The target was a TfoX/Sxy family protein from Pseudomonadota.

Target sequence: MSAFNDYLHEVFQSLGPIQIRPMFGGYGVFHQGLMFALIADENLYLKTSPASRGLFEAEGLQPFVYTLGRRPIKMGYFQAPATIYEDSDEALYWGRLAYQAALENTPARSNGRQRKNEVQLEQLGTRT

Starting nanobody, numbered sequentially rather than by an antibody scheme: EVQLVESGGGLVQAGGSLRLSCVASGINIRNNLLAWYRQPPGNERDWVATIHRTLTFYADSVKGRFTVSRDNAKNTLYLQMNSLEPEDTATYYCWDFDSNIWGQGTLVTVSS

Here is the predicted structure of the unmutated complex.
Amino acid sequence: MSAFNDYLHEVFQSLGPIQIRPMFGGYGVFHQGLMFALIADENLYLKTSPASRGLFEAEGLQPFVYTLGRRPIKMGYFQAPATIYEDSDEALYWGRLAYQAALENTPARSNGRQRKNEVQLEQLGTRT
Amino acid sequence: EVQLVESGGGLVQAGGSLRLSCVASGINIRNNLLAWYRQPPGNERDWVATIHRTLTFYADSVKGRFTVSRDNAKNTLYLQMNSLEPEDTATYYCWDFDSNIWGQGTLVTVSS
Repeated sequence: MSAFNDYLHEVFQSLGPIQIRPMFGGYGVFHQGLMFALIADENLYLKTSPASRGLFEAEGLQPFVYTLGRRPIKMGYFQAPATIYEDSDEALYWGRLAYQAALENTPARSNGRQRKNEVQLEQLGTRT
Repeated sequence: EVQLVESGGGLVQAGGSLRLSCVASGINIRNNLLAWYRQPPGNERDWVATIHRTLTFYADSVKGRFTVSRDNAKNTLYLQMNSLEPEDTATYYCWDFDSNIWGQGTLVTVSS
């Protein structure tokens, strides 16, 4: 487990307990049983929803893109703002946005192809 | 008790306009992230618009026709809907991120 992963428990203290689980190519970050973030190459990405995605884009934060074979797959995760590492109120705010996006990722939106890919990749990465 | 109450829905002809209101009570919505969603008959609930402080974002299907705004003094979120189309027929809901409270919805029917 990397020092970066251990540090995230401190970063998200204001959100509450988190669990970090190995996934294909990185780690999933969970709160209250829902995956709200992922880690790839020691970079943290937060889950977004249609309602929140514009806020990430307005900050200039880039989407996480996973390549499966020759196909890039966007998973609906965006770079975490660097402010979360410096300010516990920022970590809470952005963490709650991501957690709410995870809550909204129940059976819902008609863009099922994109959502199916996200769910399959998240489930594929879980190791127990 | 914390409530969000939508109003302003009704029957309108295509090309017409409506203004929806969402009045909050029991909470202060100042500077909150607020959104409008809609649920067309027989379909899933879709995101329509978000407002956070001065920033606004819109679903592609409504961009240029709908405007979200907020009056902090009245604790009210608005959705101005112009150039309405039959495809805009839905129950419209307001949502407050900070409290995670939904309104009960207001029906908008757009006739040809």

All structures and effects were computed, not measured, with each effect reflecting how a structure prediction model scored the interface.

## Mutant 1

The first mutation was N to T at position 28, a CDR1 site with no stable contact with the target. Predicted binding was unchanged, and the starting design remained the baseline. Threonine also formed no lasting contact, which probably explains the result.

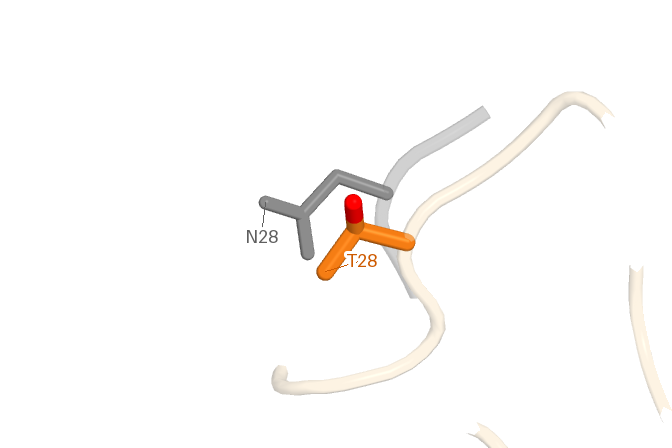
N to T at position 28, with the old side chain gray and the new one orange; target residues, blue in other close-ups, are too distant to appear. Only one of the repeated predictions is pictured each time, with dashes for its possible hydrogen bonds; some don't hold up in repeat predictions, and the text doesn't count them.

## Mutant 2

This mutant combined T to D at position 50, F to S at position 57 and F to W at position 97. Binder T50 had hydrogen-bonded to the target's A51 backbone, F57 had lain against target G54, L55 and A58, and F97 against target R96, L97 and Q100. Predicted binding was much weaker, and the set was discarded. The binder could not be placed reliably, and no single mutation could be blamed.

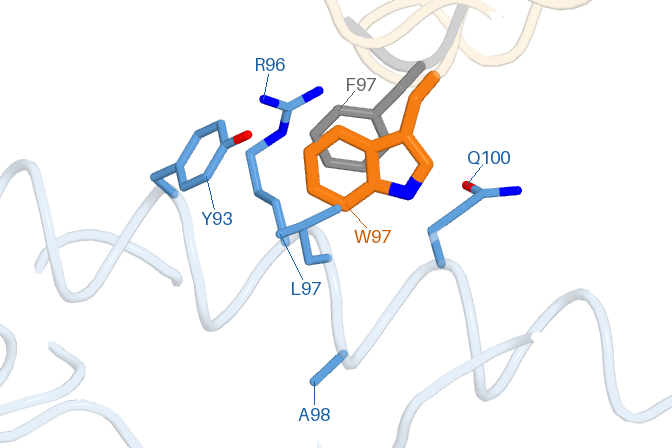
F to W at position 97, overlaid on the baseline pose, with target Y93, R96, L97 and Q100.

## Mutant 3

R to S at position 30 replaced a CDR1 residue that had no persistent target contact. The mutation was predicted to be harmless but was not retained. Serine likewise stayed off the target, suggesting that the charge here mattered little.

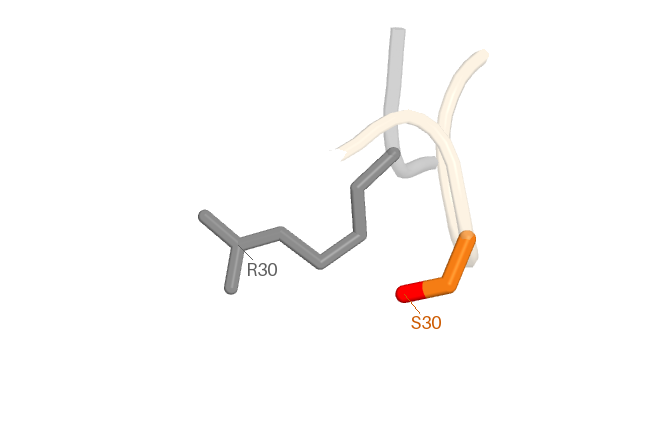
R to S at position 30, with no target residue near enough to draw.

## Mutant 4

F to V at position 57 removed the CDR2 ring that rested on target G54, L55 and A58. Predicted binding was sharply reduced, and the baseline stood. No dependable pose emerged. Glycine and alanine leave a helix surface fairly flat, and valine was probably too short to cover it.

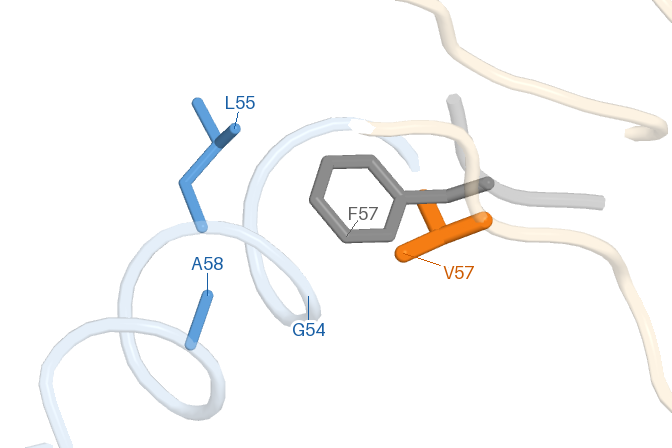
F to V at position 57, beside target G54, L55 and A58.

## Mutant 5

L to A at position 55 shortened a CDR2 residue that only grazed the target's own L55 and A58. The mutant was far inferior by the score and was dropped. Alanine made no stable contact, and the hydrogen bond from framework Y37 to target E104 disappeared. The leucine's faint contacts did not explain so large an effect, although it may have steadied the loop or the binder's orientation.

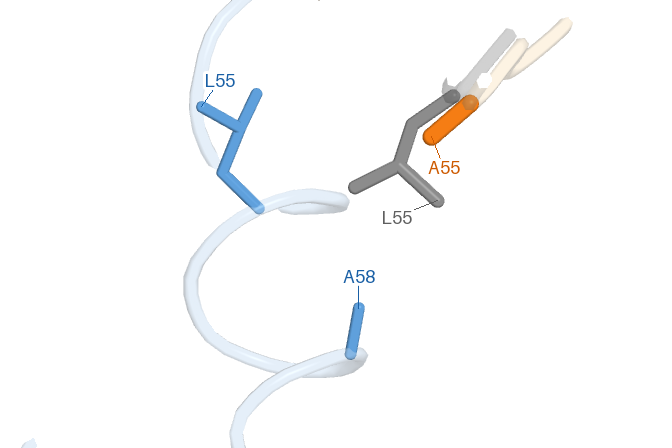
L to A at binder position 55, near target L55 and A58.

## Mutant 6

L to Y at position 33 altered a CDR1 side chain that sat against target L55. This was predicted to weaken binding greatly, so leucine stayed. The modelled complex was uncertain, but a rigid, bulky ring may not have fitted the available space.

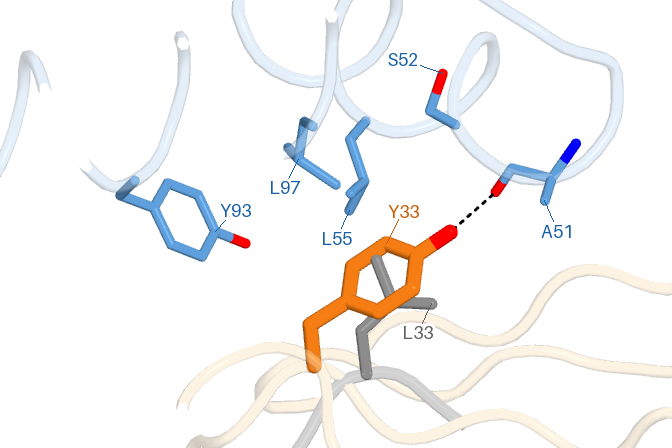
L to Y at position 33, with target A51, S52, L55, Y93 and L97.

## Mutant 7

The mutations were L to T at position 33, H to S at position 52 and F to L at position 97. Binder L33 and H52 had both touched target L55, H52 had hydrogen-bonded to target Y93, and F97 had covered target R96, L97 and Q100. Predicted binding was essentially unchanged, and the baseline was kept. Binder T33 now bonded to Y93, the serine just brushed target L55, and the new leucine contacted only target L97. The relocated hydrogen bond may have helped offset the lost packing.

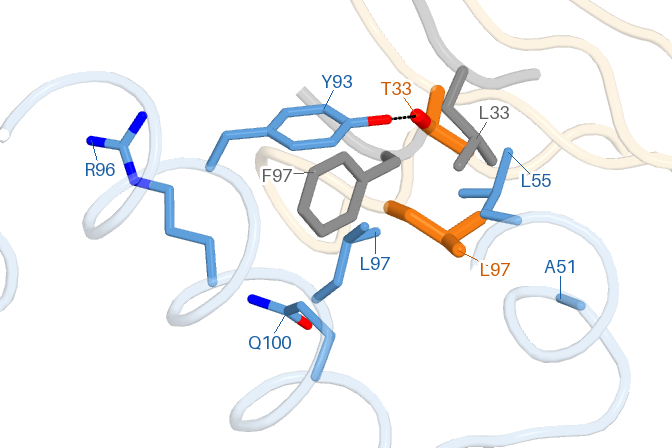
F to L at position 97 and L to T at position 33, with target L55, Y93, R96, L97 and Q100.

## Mutant 8

H to R at position 52 replaced the CDR2 histidine that contacted target L55 and hydrogen-bonded to target Y93. Predicted binding was much stronger, and this mutant became the baseline. Arginine kept both interactions and also lay against Y93. Nearby, binder L55 settled onto target L55 and A58, and binder F57 reached target A51. The long side chain probably supplied both packing surface and a hydrogen-bonding tip, seating CDR2 more closely.

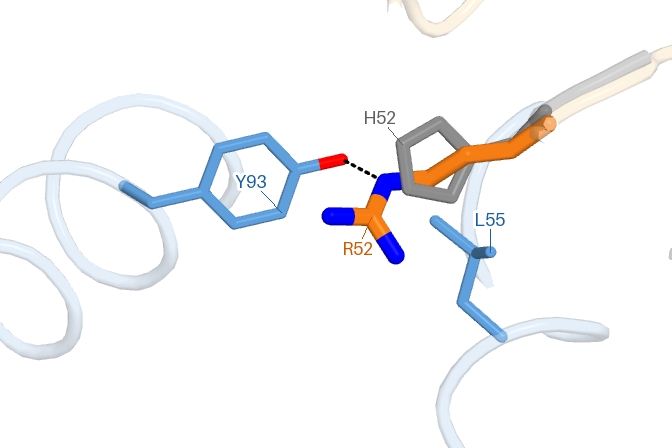
H to R at position 52, beside target L55 and Y93.

## Mutant 9

R to S at position 30 was combined with L to M at position 33 and D to E at position 98. Binder R30 had no stable contact, L33 touched target L55, and D98 shared a backbone hydrogen bond with target R96. Predicted binding improved, and all three mutations entered the baseline. Binder S30 stayed off the target and E98 kept the backbone bond, while M33 spread across target A51, S52, L55 and L97. Flexible methionine plausibly filled this space better, although its contribution was not isolated.

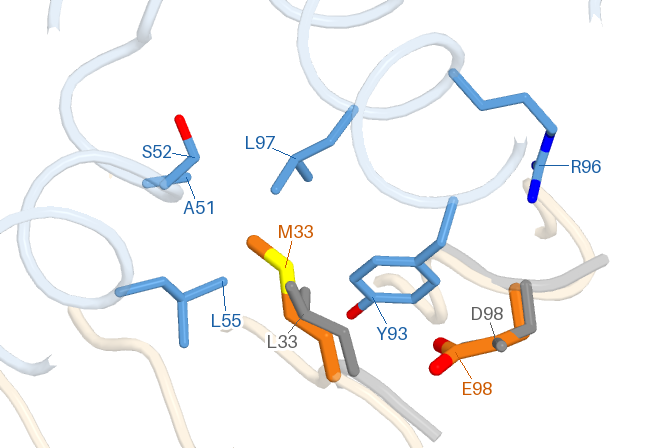
L to M at position 33 and D to E at position 98, with target A51, S52, L55, R96 and L97.

## Mutant 10

This mutant carried M to L at position 33, E to T at position 98 and N to R at position 100. Binder M33 had contacted target A51, S52, L55 and L97, E98 had made the backbone bond to target R96, and N100 had skimmed target Q100. The combination was predicted to be very harmful and was rejected. No reliable pose was obtained. Removing an acid and adding a base near R96 may have been electrostatically unfavorable.

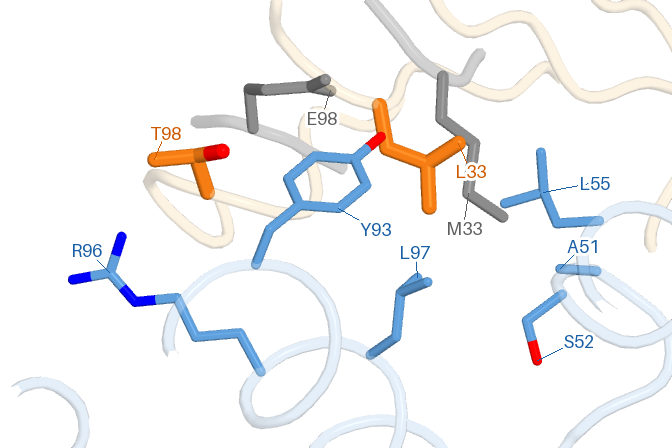
M to L at position 33 and E to T at position 98, with target L55, Y93, R96 and L97.

## Mutant 11

E to F at position 98 changed only the CDR3 glutamate with the backbone bond to target R96. Predicted binding was greatly reduced, and glutamate was retained. The bond survived, so the contacts did not explain the loss. An acidic side chain may suit the neighboring arginine better than a large hydrophobic ring.

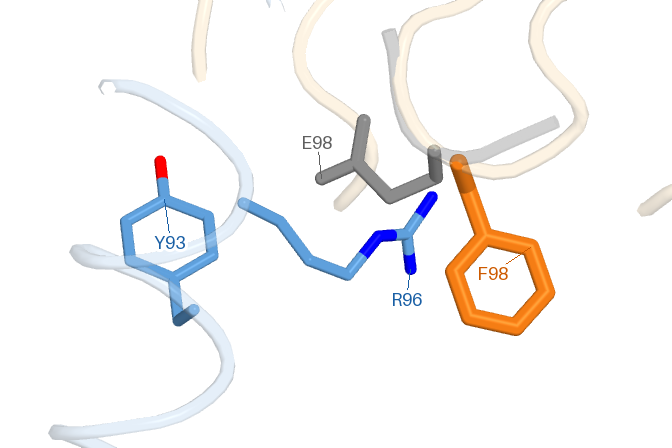
E to F at position 98, near target Y93 and R96.

## Mutant 12

T to R at position 50, R to K at position 52 and F to L at position 97 were introduced together. Binder T50 had bonded to the target's A51 backbone, and R52 had engaged target L55 and Y93. Binder F97 had rested on target Y93, R96 and L97, with a backbone bond to R96. By the score, the mutant was far inferior, and it was set aside. Its placement was uncertain. Arginine may have crowded position 50, but the effects could not be separated.

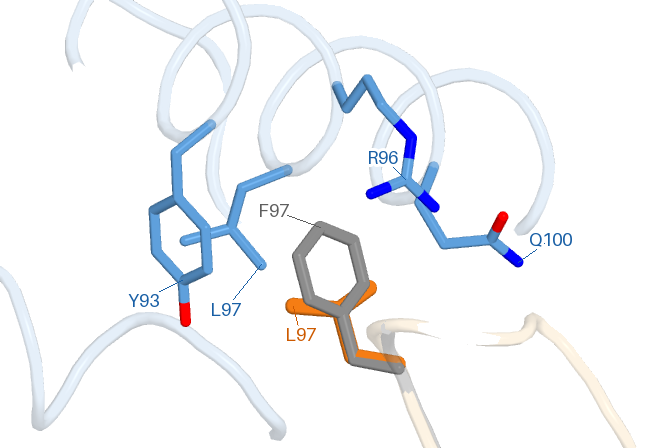
F to L at position 97, superimposed on the baseline pose, with target Y93, R96, L97 and Q100.

## Mutant 13

The mutations were M to L at position 33, T to S at position 50 and F to W at position 57. Binder M33 and F57 had both contacted target A51, S52 and L55, reaching L97 and G54 respectively, while T50 bonded to the A51 backbone. Predicted binding was about the same, leaving the baseline in place. Leucine touched only target L55, and serine preserved the hydrogen bond. Tryptophan kept the ring contacts and added a bond to the target's P50 backbone, possibly compensating for the reduced packing at position 33.

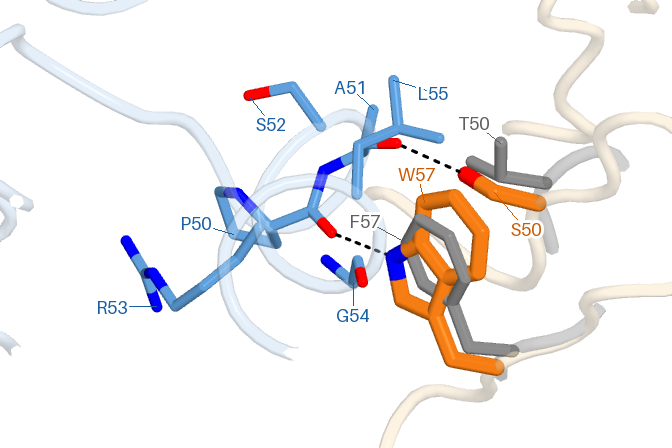
F to W at position 57 and T to S at position 50, with target P50 through L55.

## Mutant 14

F to R at position 97 replaced the CDR3 ring lying on target Y93, R96 and L97. The mutation was predicted to weaken binding severely and was not adopted. No trustworthy pose resulted. A positive charge was probably ill suited to a partly hydrophobic patch containing R96.

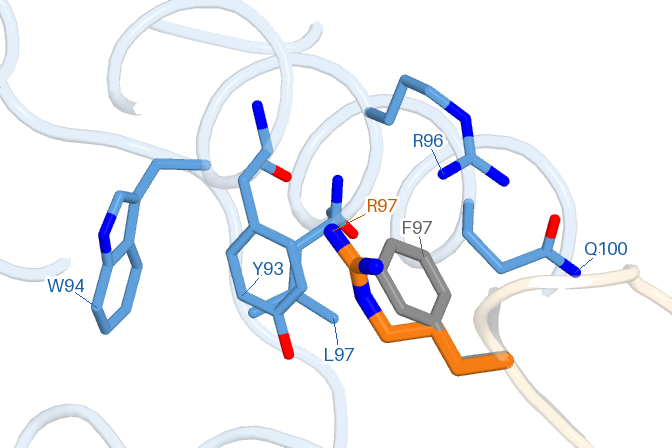
F to R at position 97, overlaid on the baseline pose, with target Y93, R96, L97 and Q100.

## Mutant 15

F to Y at position 57 added a hydroxyl to the ring covering target A51, S52, G54 and L55. Predicted binding was far weaker, and phenylalanine stayed. The binder's position was poorly defined. Because the larger tryptophan had been tolerated in mutant 13, an awkwardly placed hydroxyl seemed a likelier cause than bulk alone.

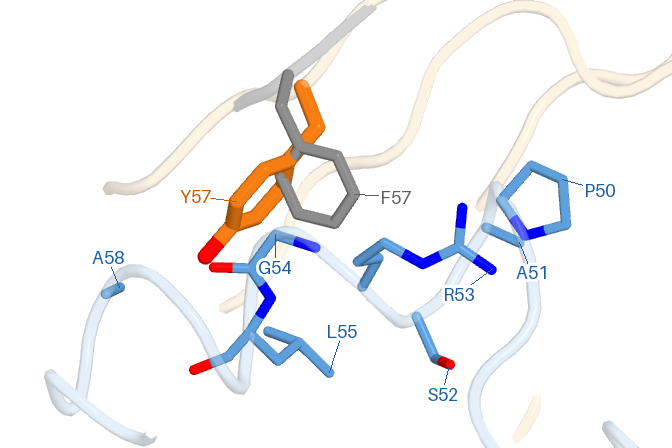
F to Y at position 57, laid over the baseline pose, with target P50 through L55 and A58.

## Mutant 16

F to S at position 57 put a small polar residue in place of the same ring on target A51, S52, G54 and L55. This was predicted to be highly harmful, and the baseline was kept. No convincing complex was modelled. Like valine, serine probably offered too little packing surface.

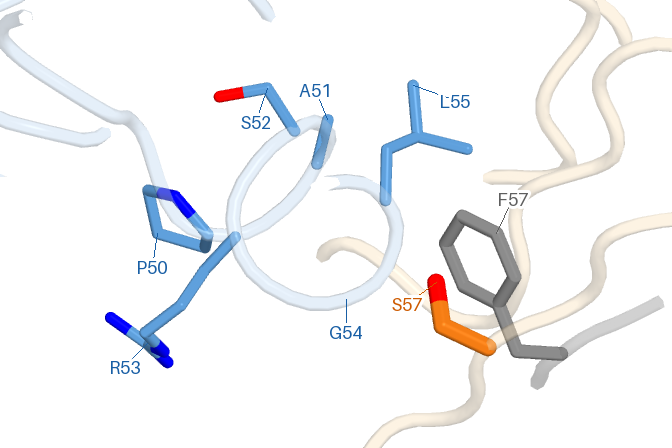
F to S at position 57, beside target P50 through L55.

## Mutant 17

R to K at position 52 was joined by F to M at position 57 and E to D at position 98. The original residues had engaged, respectively, target L55 and Y93, the target helix around G54, and target R96. Predicted binding was markedly reduced, and none of the mutations was kept. Lysine only grazed target L55 and Y93, methionine contacted just target G54 and L55, and aspartate brushed target Y93 and R96. Binder M33 also lost target A51. These conservative mutations apparently loosened several contacts at once, though their individual shares were unknown.

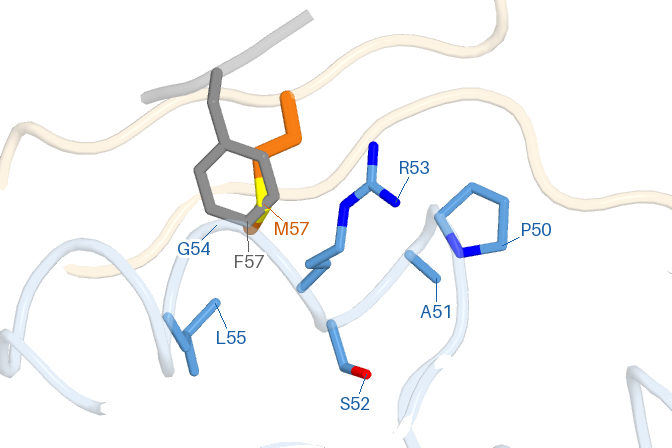
F to M at position 57, with target P50 through L55.

## Final design and target preferences

Mutant 9 was the best design overall, with a confidently modelled interface and far stronger predicted binding than the start. It carried R to S at position 30, L to M at position 33, H to R at position 52 and D to E at position 98.

Final sequence: EVQLVESGGGLVQAGGSLRLSCVASGINISNNMLAWYRQPPGNERDWVATIRRTLTFYADSVKGRFTVSRDNAKNTLYLQMNSLEPEDTATYYCWDFESNIWGQGTLVTVSS

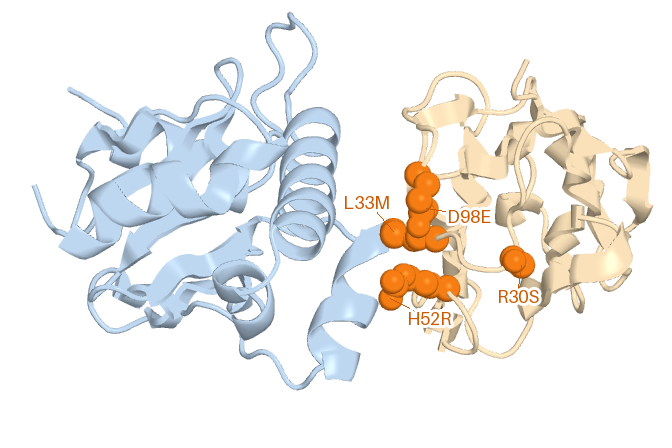
The final complex, with the target pale blue, the binder pale orange and side chains differing from the start as orange spheres.

The predictions favored a binder spanning two helical stretches of the target, P50 to A58 and Y93 to E104. The clearest gain came from arginine at binder position 52, against target L55 and Y93. Around it, the predictions favored leucine at 55, phenylalanine at 57 (tryptophan was tolerated in combination) and probably flexible methionine at 33. A small hydroxyl-bearing residue at 50 suited the target's A51 backbone. In CDR3, they favored a hydrophobic residue at 97 and an acidic one at 98, beside target R96. Binder Y37, W47 and W95 contacted target E104, P50/A51 and Q100, respectively, but were never varied.

The single mutations to avoid, by prediction, were tyrosine at 33, alanine at 55, valine, serine or tyrosine at 57, arginine at 97 and phenylalanine at 98. Charged residues at 50 and lysine at 52 appeared only in unfavorable combinations, so the evidence against them was less direct.